Interviewer: The target is a STAS domain-containing protein from Streptomyces, possibly just one domain of it: MVEIRGTIDLSTVPEIQVHTDAATAPHRAEVIVDLRPVQFLDCSALGLLCRARRRAVERDGRLALVCVRPWHLRILEATGLKELFRPLATVEEALKRKH

The starting design is a 79-residue minibinder: MRVISTPIQFEIEGRKISFNVGAFDDDENFLVAPSPPGVSEEDVSKKDLEKLLEEIDKRKEIPEKVKEKAKKIVRKLIQ

Where do they meet?

Designer: On a target surface that includes helical residues C43, L46, G47, R54, W71, R74, I75, A78 and T79, and loop residues L10, F40 and D42. The binder covers it mainly with its strands and second helix. Every structure and binding outcome here is computed, not measured.

Interviewer: Tell me plainly whether I4F/L31H/S35Q/E61D helps or harms binding.

Designer: It harms predicted binding, and no reliable pose emerges. In the baseline, binder L31 rests on target L46, and binder S35 on target F40 and D42. Polar histidine may suit that leucine poorly, but no substitution is isolated.

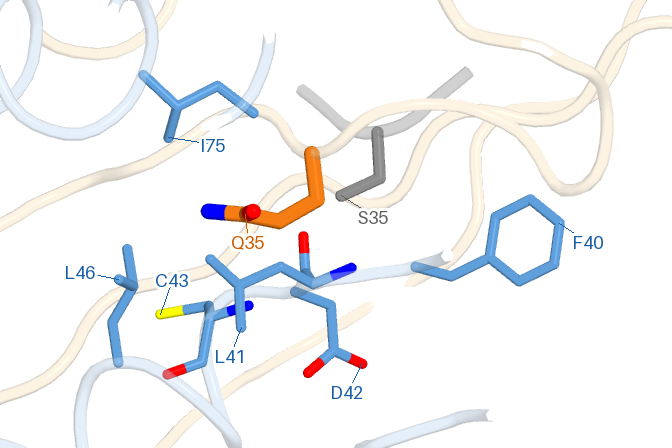
S35Q near target F40, L41 and D42, with the old side chain gray, the new one orange and target residues blue. These views use one predicted model apiece and draw its polar contacts as dashes; the text follows the consensus of the predictions, so the two can differ.

Interviewer: Should I expect A23F/F24L/L77M to boost binding?

Designer: No, expect a steep decline, with the binder's placement uncertain. Binder F24 covers target G47, where the missing side chain leaves room for a ring, and binder L77 nestles among target W71, R74, I75 and A78. Either fit might be disturbed.

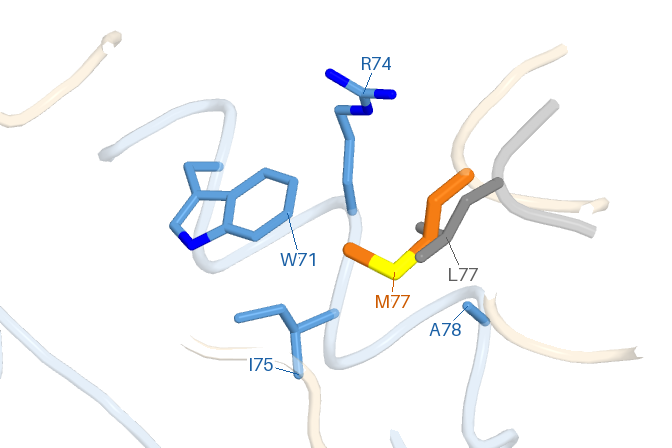
L77M with target W71, R74, I75 and A78.

Interviewer: Is P34I a favourable change?

Designer: No, it is predicted to be strongly unfavourable. Binder P34, in the third strand, lies against target I75, and the variant finds no convincing pose. Isoleucine is also hydrophobic, so the contacts don't explain this.

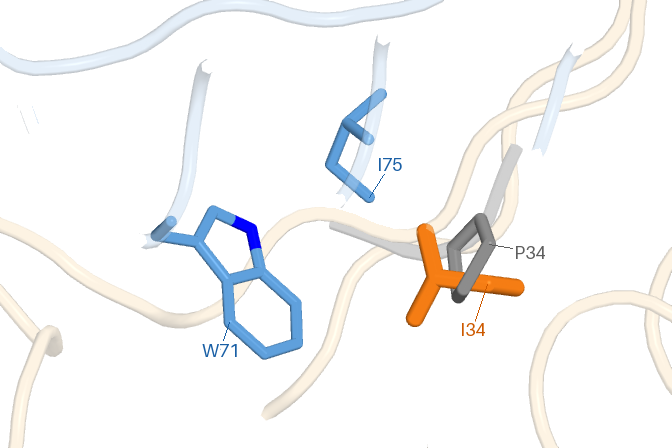
P34I with target W71 and I75.

Interviewer: If the baseline acquires N20I/L31F/V32I, which way does binding move?

Designer: Sharply downward, most likely, with no dependable pose. Binder N20 and V32 only graze target F40 and T79, respectively. Phenylalanine at binder position 31 could crowd target L46, though the blame may be shared.

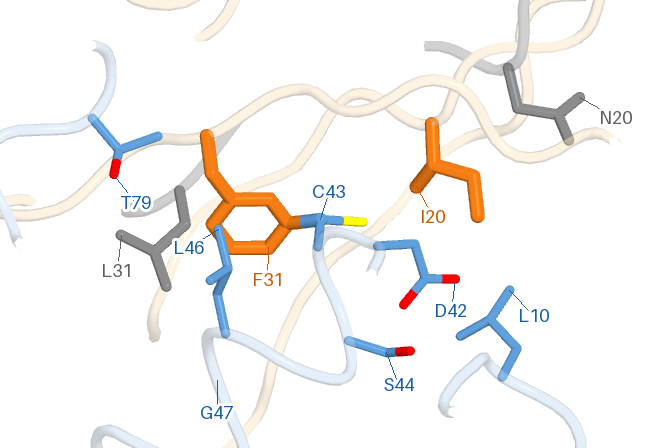
L31F and N20I, with target residues including C43, L46 and G47.

Interviewer: Does V3T/I73N/L77V help or harm?

Designer: It harms predicted binding greatly, leaving the pose unresolved. Binder V3 touches target L10, and binder I73 touches target T79. Making both polar while shortening binder L77 plausibly strips away hydrophobic contact.

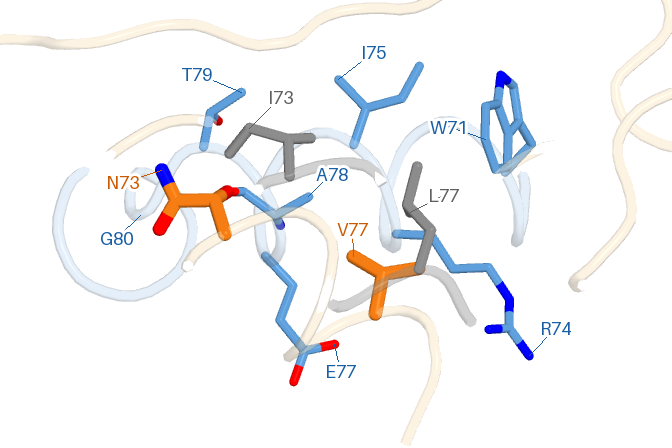
L77V and I73N, with target residues including I75, A78 and T79.

Interviewer: Should I expect a boost from L31V/S35T/E42D/L49V?

Designer: No, expect a large drop and no trustworthy pose. Valine at binder position 31 may fall short of target L46, while threonine adds a branch beside target F40 and D42. Their effects can't be separated.

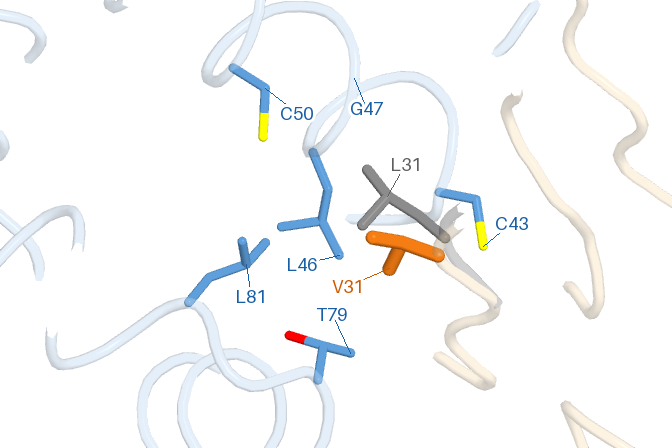
L31V, with target residues including C43, L46 and C50.

Interviewer: Could you say whether N20V is favourable?

Designer: It is neutral in the prediction. Binder N20, in the second strand, only brushes target F40, and valine makes no lasting contact, so little seems to be at stake.

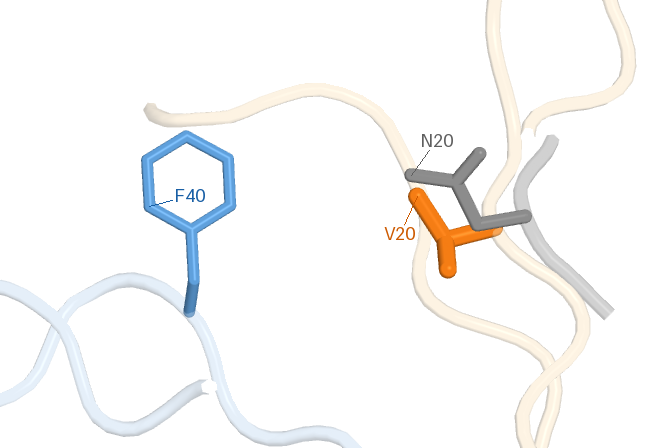
N20V with target F40.

Interviewer: Suppose the baseline takes F24D/P34E/P36S/I73L. Where does binding go?

Designer: Far downward, most likely, and the pose is in doubt. Acidic groups replace the binder's nonpolar contacts with target G47 and I75, and burying charge is costly. Binder P36, which leans on target W71, goes too, so the cause remains open.

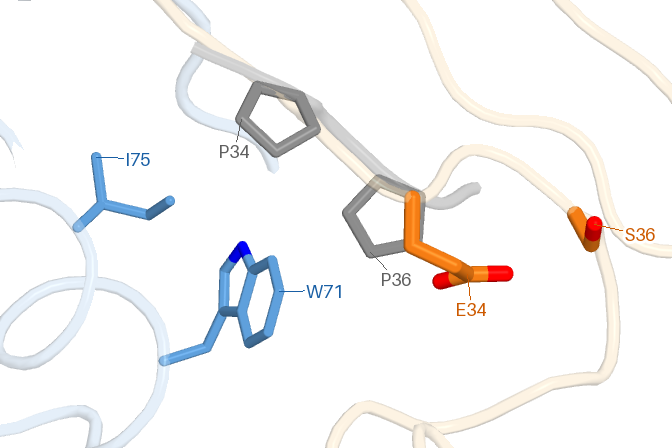
P34E and P36S with target W71 and I75, the variant laid onto the earlier design's pose.

Interviewer: Plainly, does P34Q/E42Q/L77M help or harm?

Designer: It does heavy harm in the model, which cannot place the binder confidently. Binder E42 has no stable contact, so I suspect the polar glutamine beside target I75, or flexible methionine replacing the well-surrounded binder L77.

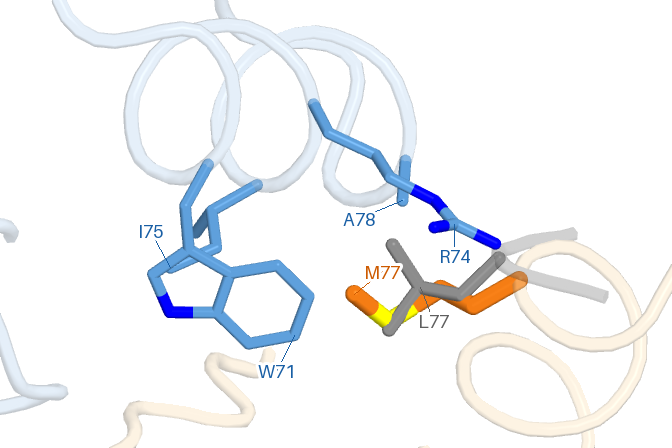
L77M with target W71, R74, I75 and A78.

Interviewer: Should I expect E42D alone to boost binding?

Designer: No, expect essentially no change. Neither acid engages the target steadily from this binder loop. Binder S35 gains a hydrogen bond to the backbone of target L41, without evident benefit. The baseline is still the starting design.

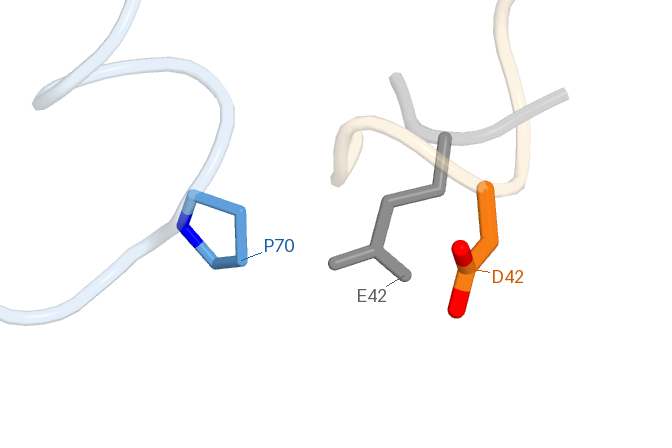
Binder E42D with target P70.

Interviewer: Is P36L/S40P/I73V a favourable change?

Designer: Yes, it is predicted to be favourable, and it becomes the baseline. Binder V73 contacts target A78 as well as T79, so the smaller side chain may seat helix 2 better. Binder L36 gives up target W71 and merely skims F40, while binder position 40 still has no steady contact. No substitution can claim the gain alone.

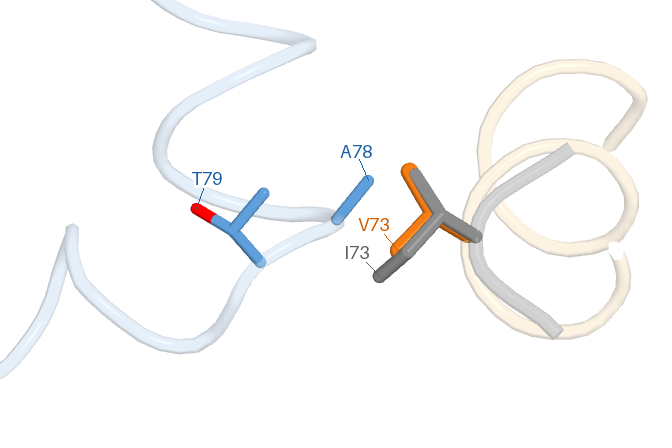
I73V with target A78 and T79.

Interviewer: If this baseline acquires S35Q, which direction does binding take?

Designer: Downward, most likely. Binder S35 fits against target F40 and D42, whereas glutamine meets L41 instead, and binder V3 loses target L10. The longer side chain may shift how the strands sit.

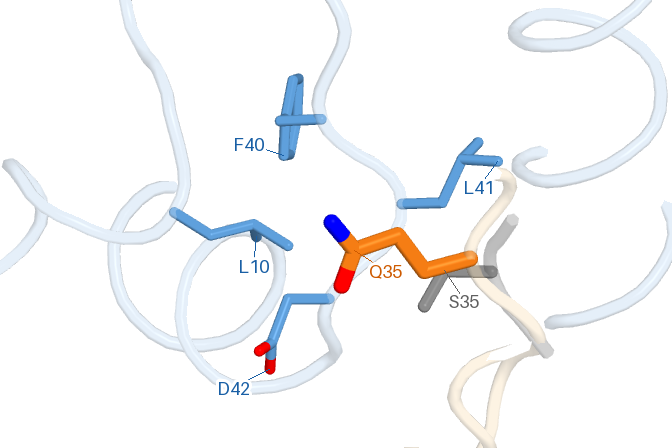
S35Q with target L10, F40, L41 and D42.

Interviewer: Tell me whether A23L/E28R/E41Y/L77V helps or harms.

Designer: It harms predicted binding severely, with no credible pose. Binder E28 forms a salt bridge with target R54, and arginine would put like charges together there, even though target E58 is near. The variant also shortens binder L77 and alters binder E41 beside target W71, so charge is only one suspect.

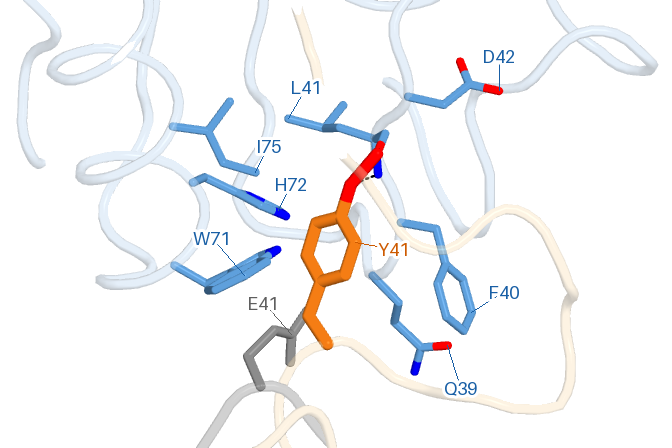
E41Y, with target residues including F40, W71 and H72.

Interviewer: Should I expect a boost from D27E?

Designer: No, expect about the same binding. This binder loop position keeps its charge and has no persistent target contact either way.

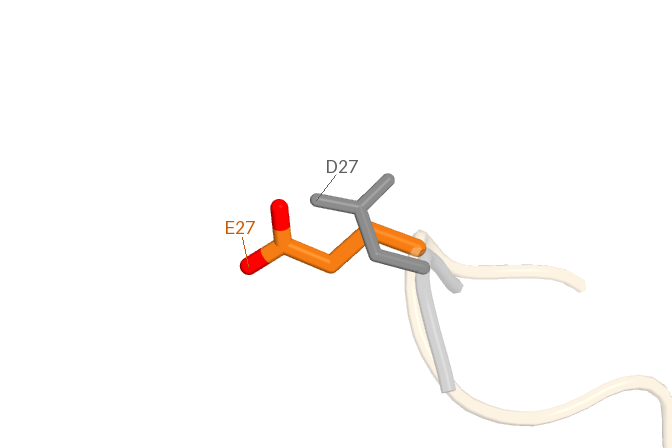
D27E, with no target residue close enough to be drawn.

Interviewer: Could you say whether S5R/S35Q/L36P/P37I is favourable?

Designer: Yes, the prediction is favourable, and this becomes the baseline. In the first strand, binder S5 makes no steady contact, but arginine forms a salt bridge with target D42 and a hydrogen bond to target S44. The restored binder P36 regains target W71. Binder Q35 lies on target F40, which binder I37 touches more lightly than the proline did. The new charge pair is an appealing explanation, but it isn't isolated. S35Q, harmful alone, is at least tolerated in this company.

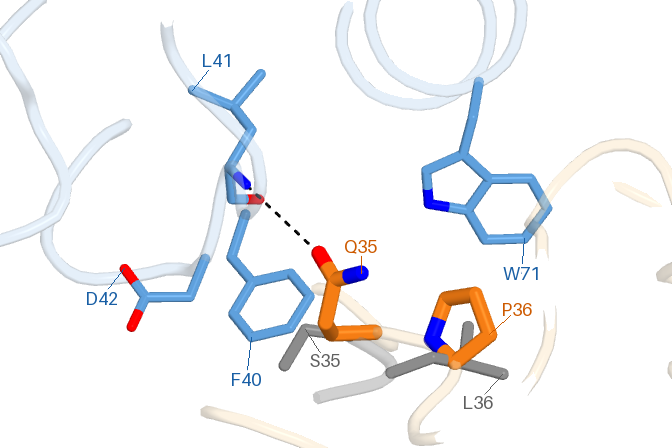
S35Q and L36P with target F40, L41, D42 and W71.

Interviewer: And if that baseline acquires P34I, which way does binding move?

Designer: Upward, most likely, and it is kept. Binder position 34 trades packing on target I75 for a backbone hydrogen bond to target W71, while binder A33 gains contact with target D42 and C43. Replacing proline frees a backbone NH and may let the strand settle. The same substitution fares very badly in the starting design, so its value apparently depends on the intervening changes.

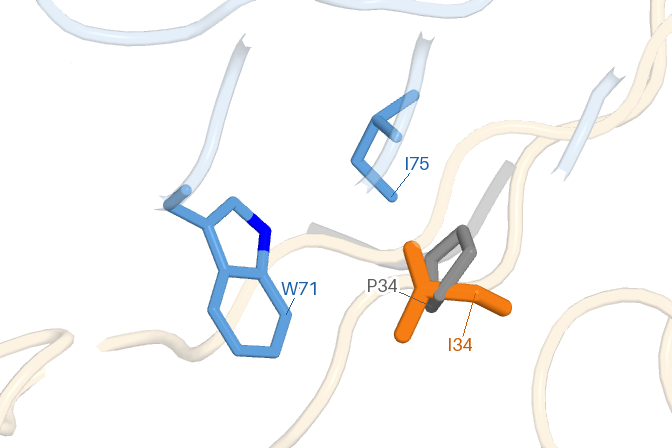
P34I with target W71 and I75.

Interviewer: Which design is best overall?

Designer: That one, carrying S5R/P34I/S35Q/P37I/S40P/I73V. Its modelled interface is confident, and its predicted binding is far better than the start's.

Its sequence is: MRVIRTPIQFEIEGRKISFNVGAFDDDENFLVAIQPIGVPEEDVSKKDLEKLLEEIDKRKEIPEKVKEKAKKVVRKLIQ

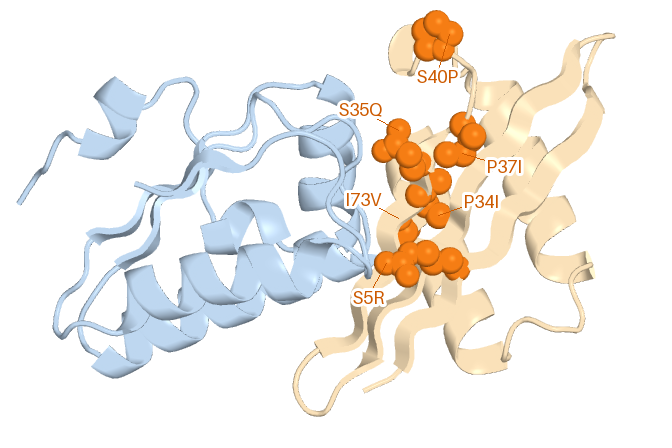
The whole final complex, with the target pale blue, the binder pale orange and side chains that differ from the start as orange spheres.

Interviewer: What does this target want from a binder?

Designer: The predictions favour a hydrophobic centre with complementary charges around it. The binder's aromatic F24 covers target C43 and G47, its L31 meets target L46, and its small A33 fits against target D42 and C43. Binder L77 sits among target W71, R74, I75 and A78, with a backbone hydrogen bond to R74, and binder K76 also rests on A78. Target W71 is a hub, receiving binder P36, E41 and V44 and the backbone bond from I34. For charge, the favoured design pairs binder R5 with target D42, binder E28 with target R54, and binder E41 with target R69.

The predictions argue against replacing binder F24, L31 or L77, or reversing the charge at E28, although those warnings all come from combined substitutions. Conservative swaps at binder positions 27 and 42 offer little. Binder positions 34 and 35 depend on their surroundings, so isoleucine and glutamine there are supported only alongside the other retained changes.